Swaps in a minibinder against a Peribacillus endonuclease domain-containing protein

Target sequence: MELDKCESPIEKKVLKALWMRDYKATTQYPIRRYRIDVALPEYCIAIECDGKAFHSSKKAKAHDRKRDAYLRSIGWKTLRFSGSTINRNMSKVITRIESEIQKKRSIT

Starting binder sequence: NPDAPLPGESDAERERRVQRDISLNDFLALLSDFLKRVAEIVAEARGRGGTPSPETVQYLIGKLKTAIEWYEADQ

Here is the predicted structure of the unmutated complex.
């Protein structure tokens, strides 16, 4: 587990919570020109911890859409959580992530 | 607002209190989720007519110890 590579305390919190449930998560995961805040490569799930850059500007939203569309084109699902949700309701974050993991497992 | 200053509280005292509250809340959130995981494991074992193996219990103890170590490092 690569806590030292996290760029923010928010990323650390998510990584710790996922590790406690035995998910193999990686921080700052490179895909082409993008770096994913927290990744579950086993399930092709990208977790974006948007504590500062919540979608308040049209430019930021456009960049998010472009990255999400690219990741989707290569089979990755993006889940985006605010720092507020991560700080105040980690249970909700984990439940949402696990819902996606179950969808991926059910395909097989 | 739980981050608001208390009467007579300096900026430094407020910052320490806010940081302690954050650290404790993070630890409690990890423990709360961990206990849900433990309950799931116990339920699965009971569904098989048993209890979790000693290896599973040691594994869960190891996870708990790590969460405690993270909390202590924040202190």
């Amino acid at each position: 587990m690569e806590l030292d590579k996290c760029e923010s305390p928010i990323e650390k919190k998510v990584l710790k919570a996922l590790w406690m449930r035995d998910y193999k998560a990686t921080t700052q995961y490179p895909i082409r020109r993008y770096r994913i805040d927290v990744a579950l490569p086993e399930y092709c799930i990208a977790i974006e911890c948007d504590g500062k850059a919540f979608h308040s500007s049209k430019k930021a939203k456009a960049h998010d859409r472009k990255r999400d569309a690219y990741l989707r084109s290569i089979g990755w699902k993006t889940l985006r959580f605010s720092g507020s949700t991560i700080n105040r309701n980690m249970s909700k974050v984990i439940t949402r992530i696990e819902s996606e993991i179950q969808k991926k497992r059910s395909i097989t | 607002n739980p981050d608001a200053p208390l009467p007579g509280e300096s900026d430094a005292e407020r910052e320490r209190r806010v940081q302690r509250d954050i650290s404790l809340n993070d630890f409690l959130a990890l423990l709360s989720d961990f206990l849900k995981r433990v309950a799931e494991i116990v339920a699965e074992a009971r569904g098989r007519g048993g209890t979790p193996s000693p290896e599973t219990v040691q594994y869960l103890i190891g996870k708990l110890k790590t969460a405690i170590e993270w909390y202590e490092a924040d202190q």

All structures and binding outcomes described here are computational predictions rather than measurements.

1. The first swap is A67→M in the binder's second helix, where alanine rests against target M20. In silico, the mutant is about level with the starting design. Methionine meets the same M20 and finds no other partner. The starting sequence remains the working design.

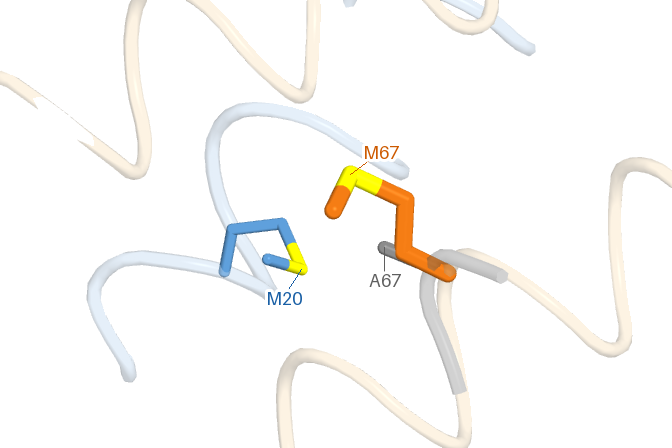
Binder swap A67→M beside target M20, with the old side chain gray, the new one orange and target residues blue. Here and below, any dashes link polar atoms that lie close in one sampled model; the discussion ignores those that don't recur across predictions.

2. D33→H, F34→E and R37→H all fall in the first helix. D33 forms a salt bridge with target R21, R37 lies against that same arginine, and F34 touches target M20. The mutant underperforms badly in silico and cannot be placed reliably on the target. Losing a charge pair or putting an acid beside methionine could each be costly, but their effects cannot be separated.

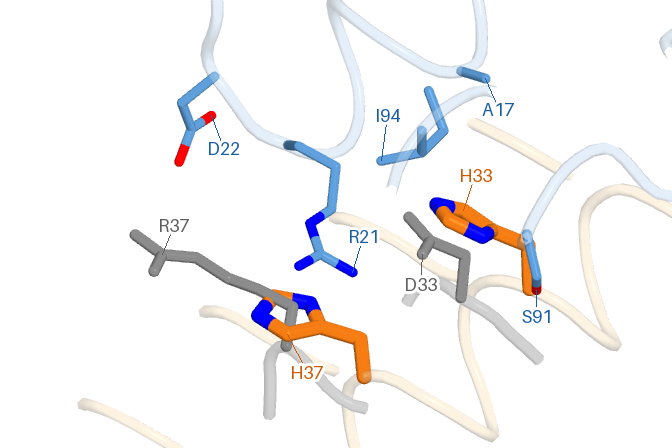
D33→H and R37→H with target A17, R21, D22, S91 and I94.

3. K63→E reverses a charge in the second helix. The lysine lies along target W19 and M20, hydrogen-bonds to the W19 backbone and pairs with D22. This mutant falls far below the working design in silico, with no dependable binding geometry. Glutamate cannot donate that hydrogen bond and would face another acid, which probably explains the loss.

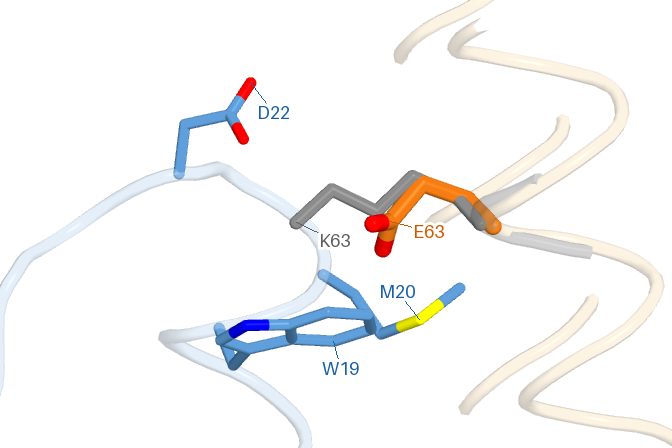
K63→E laid onto the earlier pose, with target W19, M20 and D22.

4. W70→F shrinks a second-helix ring that spans target M1, L3, K16, W19 and M20. The mutant underperforms in silico. Phenylalanine keeps all of these except M1. Binder K63 and T66 stop leaning on W19, and E40 loses target R21, although binder R37 gains a hydrogen bond to the M20 backbone and D74 pairs with K16. The broader tryptophan seems to seat the helix better.

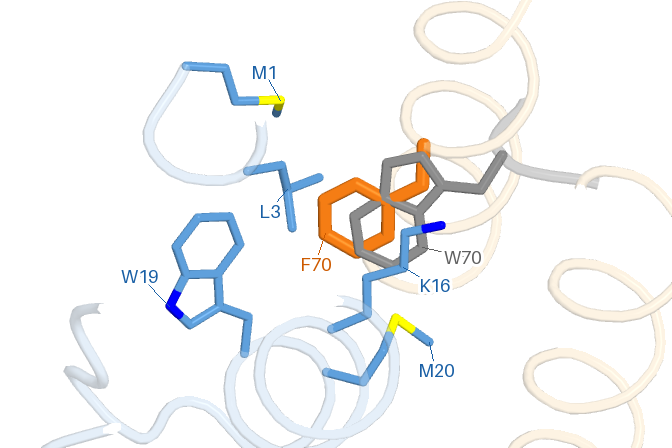
W70→F with target M1, L3, K16, W19 and M20.

5. K36→D, E40→V and K63→V remove a hydrogen bond to target S91, a salt bridge to R21, and the lysine's hold on W19, M20 and D22. The mutant underperforms by a wide margin in silico, and its placement is uncertain. Losing K63 may be enough, given mutant 3, but the other swaps could contribute.

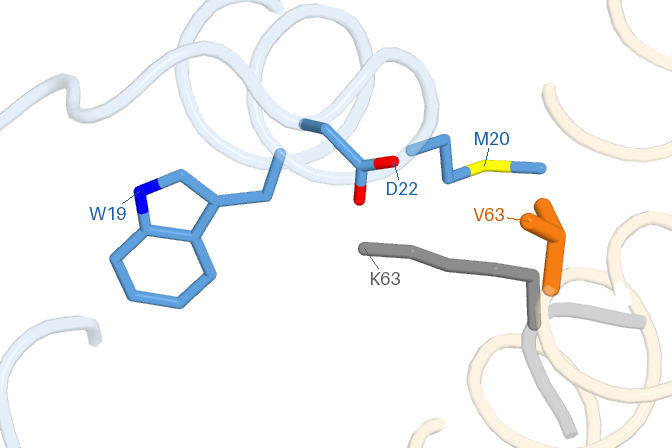
K63→V with target W19, M20 and D22.

6. Next come I22→L, F34→L and Y59→R. Binder I22, in the first helix, has no lasting partner, F34 touches target M20, and Y59, in the second helix, lies against target D22 and hydrogen-bonds to it. In silico the mutant roughly ties the working design, which stays unchanged. L22 reaches target N87, L34 falls away from M20, and R59 only grazes D22. Binder D3 gains a salt bridge with R88, while K36 loses S91 and A67 loses M20. Gains and losses may cancel.

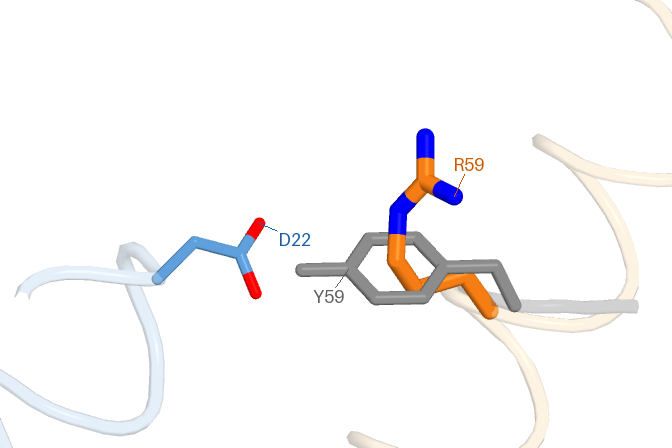
Y59→R beside target D22.

7. I22→L and Y59→R return, now with A29→D in the first helix. Of the old residues, only Y59 holds the target steadily, at D22. The mutant far outperforms the working design in silico and replaces it. D29 forms a salt bridge with target K13, L22 has no steady partner, and R59 just brushes D22. The new charge pair and the retention of F34 both distinguish this mutant from mutant 6, so no single swap can take the credit.

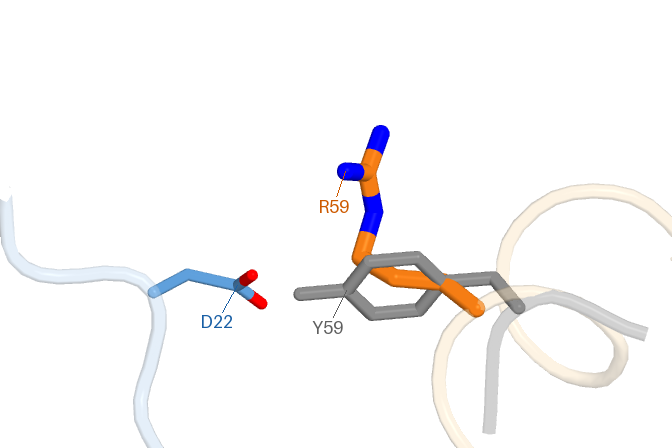
Y59→R and its target neighbor D22.

8. R37→D, K63→M and W70→Y are made together. R37 touches target R21 despite their shared charge, K63 holds W19, M20 and D22, and W70 covers the patch around W19. In silico, the mutant underperforms heavily, and no trustworthy complex emerges. Positions 63 and 70 have each proved sensitive alone, so several losses may add up.

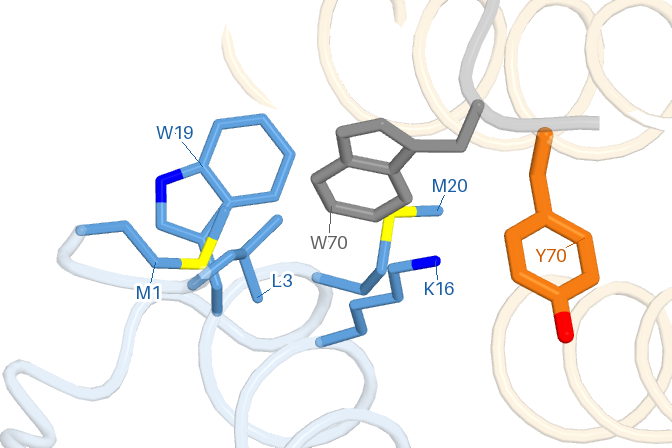
W70→Y laid onto the earlier pose, with target M1, L3, K16, W19 and M20.

9. R37→M by itself removes the positive charge lying against target R21. The result is a large underperformance in silico. Methionine makes only glancing contact with M20. Binder E40 loses its salt bridge to R21, D26 loses its bridge to K13, and A67 leaves M20. Arginine may help organize the acids around R21, which a neutral chain could not do.

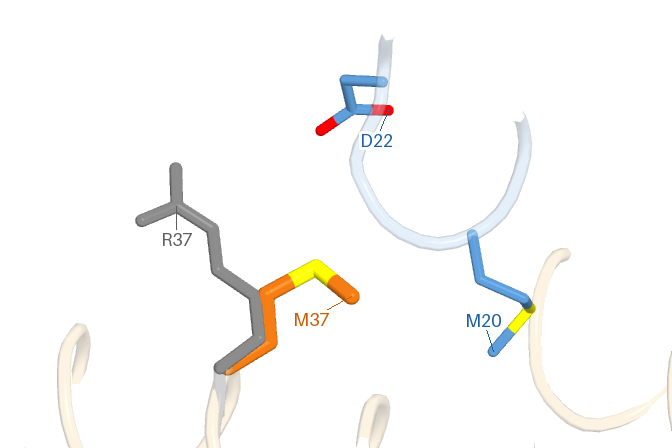
R37→M with target M20 and D22, the old binder laid onto the new pose.

10. K36→D, R37→D and K63→F replace basic residues that touch target S91, R21 and the W19, M20 and D22 cluster, respectively. The mutant underperforms severely in silico, leaving its position on the target unresolved. Added negative charge near target D22 is a possible cause, though the swaps are not tested separately.

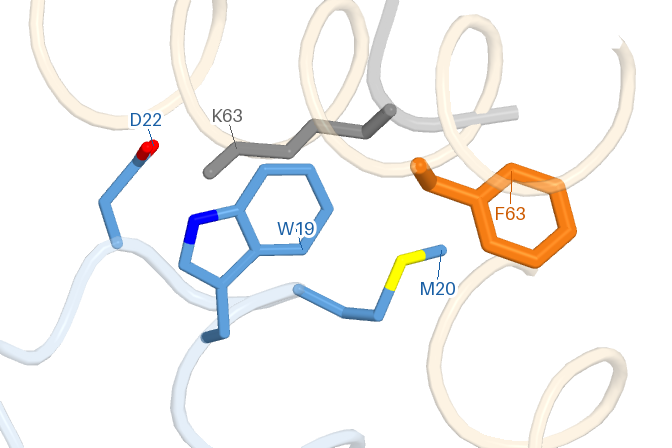
K63→F laid onto the earlier pose, with target W19, M20 and D22.

11. R37→E puts an acid where arginine lies against target R21. The mutant underperforms in silico, though less than R37→M. Glutamate ends up near the like-charged target D22 instead of pairing with R21, and binder E40 loses R21 too. Binder D26 shifts from K13 to K16, and the K63 hydrogen bond moves from the W19 backbone to that of M20. The interface appears to slip.

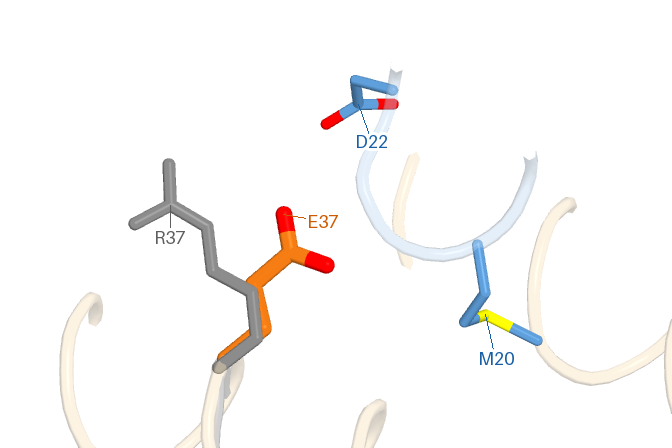
R37→E with target M20 and D22, the old binder laid onto the new pose.

12. R37→F trades the same contact with target R21 for an aromatic ring. In silico, this mutant underperforms greatly and settles into no reliable arrangement. Since aliphatic, acidic and aromatic replacements all lose ground, arginine's combination of reach and positive charge probably matters here.

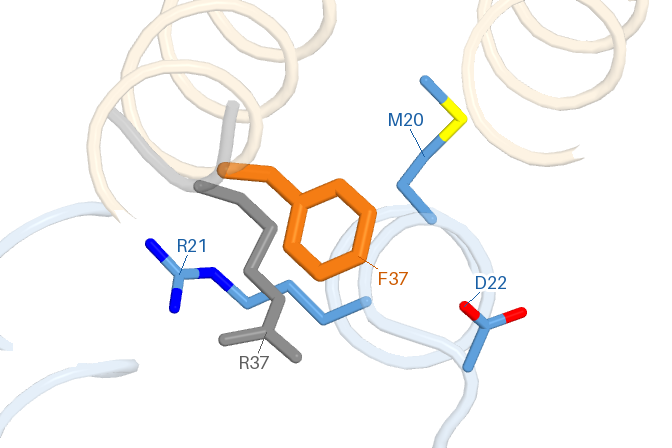
R37→F laid onto the earlier pose, with target M20, R21 and D22.

13. F34→Q makes the ring resting on target M20 a polar chain. The mutant underperforms sharply in silico. Glutamine still touches M20 and hydrogen-bonds to its backbone, and binder D3, L22 and D74 pick up target R88, N87 and K16. However, binder R37 and E40 both lose R21, and D26 loses K13. The new contacts apparently do not make up for a nonpolar partner for M20 and the hold on R21.

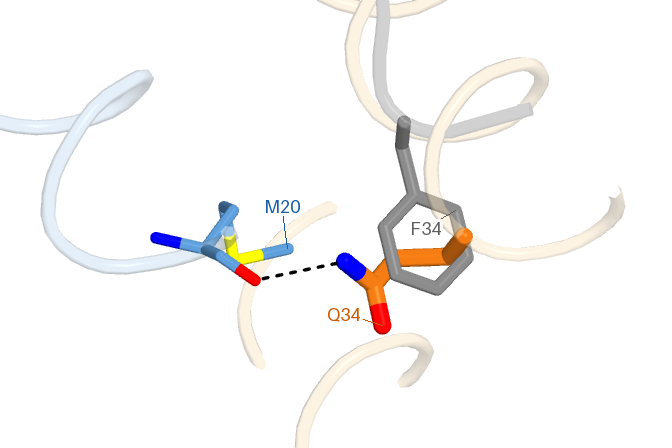
F34→Q beside target M20.

14. A67→M is tried again, with alanine still touching target M20 but the swaps of mutant 7 now present. The mutant outperforms the working design in silico and is carried forward. M67 contacts M20 as binder L30 withdraws from it, and binder N25 gains a hydrogen bond to the backbone of target N87. The longer chain may fit better in this background, but the contacts do not clearly explain the difference from mutant 1.

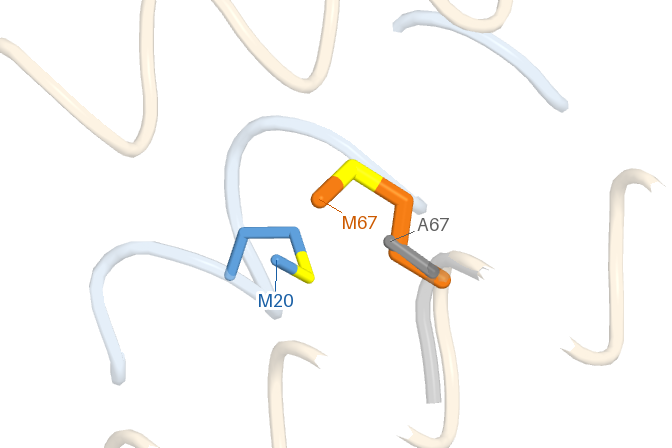
A67→M next to target M20.

15. D33→W replaces an acid paired with target R21. In silico, the mutant underperforms. Tryptophan lies against M20 and R21, but binder F34 loses M20 and N25 loses N87. Binder D26 and K63 shift partners as in mutant 11. The ring probably crowds its neighbors while giving up the salt bridge.

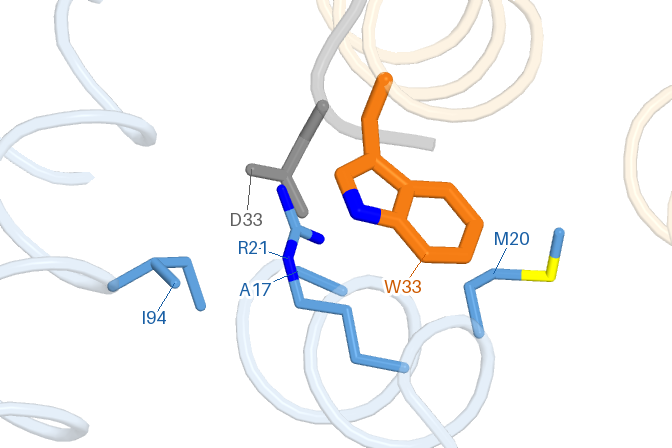
D33→W with target A17, M20, R21 and I94.

16. L30→F, F34→M and K63→A alter both helices. L30 touches target K16 and A17, F34 touches M20, and K63 engages W19, M20 and D22. The mutant underperforms drastically in silico, with no credible docking. Alanine cannot supply the lysine's polar bonds, although the other swaps may share the blame.

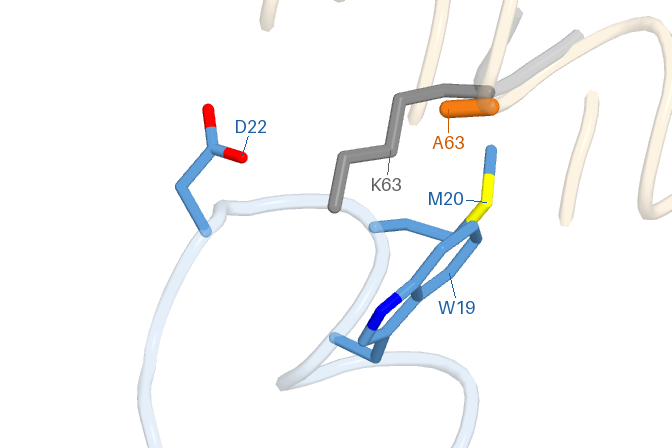
K63→A laid onto the earlier pose, with target W19, M20 and D22.

17. E40→L removes a first-helix salt bridge to target R21. A steep underperformance follows in silico. Leucine finds no lasting partner, and binder N25 loses its hydrogen bond to target N87. This suggests that R21 needs E40 even with D33 still present.

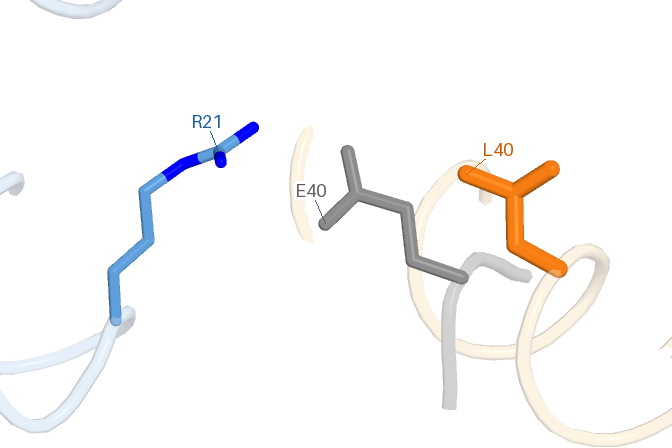
E40→L near target R21.

18. K36→Q replaces the lysine that hydrogen-bonds to target S91. The mutant is about even with the working design in silico and is not kept. Glutamine skims R21, while binder D33 gains close contact with target R21 and I94. The S91 bond appears dispensable.

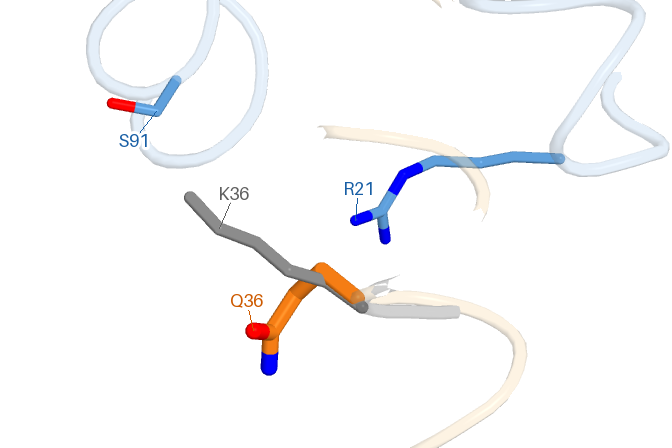
K36→Q with target R21 and S91.

19. D26→F replaces a first-helix acid that lies against target K13 and pairs with its charge. In silico the mutant outperforms the working design and takes its place. The ring lies against K13 and K16, probably using the nonpolar stems of these lysines. Binder D29 leaves K13 to touch target M90 and hydrogen-bond to its backbone, D3 pairs with R88, and L30 loses K16. The gain may come from both the ring and this rearrangement.

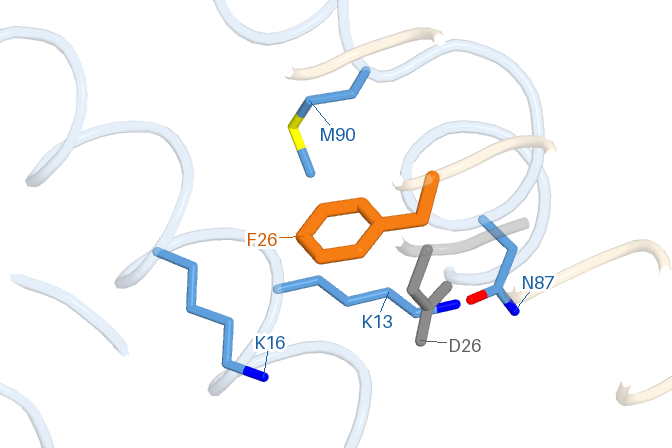
D26→F with target K13, K16, N87 and M90.

Mutant 19 is the best design overall, carrying I22→L, D26→F, A29→D, Y59→R and A67→M. It far outperforms the starting design in silico, and its interface is predicted with confidence.

Final binder sequence: NPDAPLPGESDAERERRVQRDLSLNFFLDLLSDFLKRVAEIVAEARGRGGTPSPETVQRLIGKLKTMIEWYEADQ

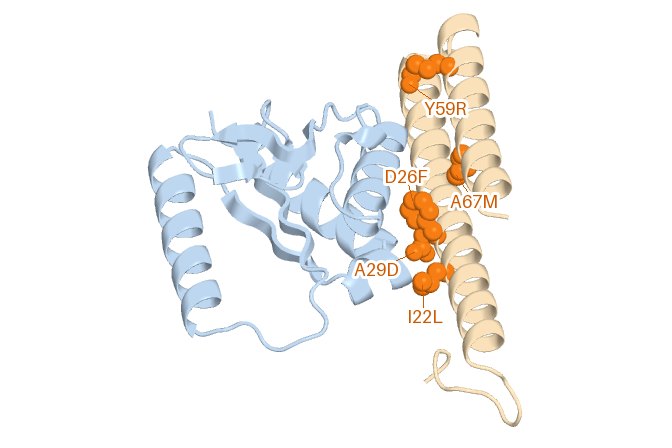
The final complex, with the target pale blue, the binder pale orange and side chains that differ from the start as orange spheres.

The predictions favor a binder that covers target W19 and M20 with nonpolar side chains: a broad tryptophan at 70, phenylalanine at 34 and, in the later background, methionine at 67. Lysine at 63 reaches across this patch to the W19 backbone and D22, and every mutant lacking it does far worse. Binder R59 also pairs with D22 in the final model, though its contribution is never isolated.

Around target R21, the predictions favor acids at binder positions 33 and 40, with arginine kept at 37 despite the like charge. Target K13 and K16 suit an aromatic ring at 26, at least with D29 present. Binder D3, L22, N25 and D29 extend the modelled interface to target N87, R88 and M90, while position 36 tolerates glutamine.

The changes to avoid, by these predictions, are acids near target D22, nonpolar replacements for the acids flanking R21, replacement of R37, a polar residue at 34 and a smaller ring at 70.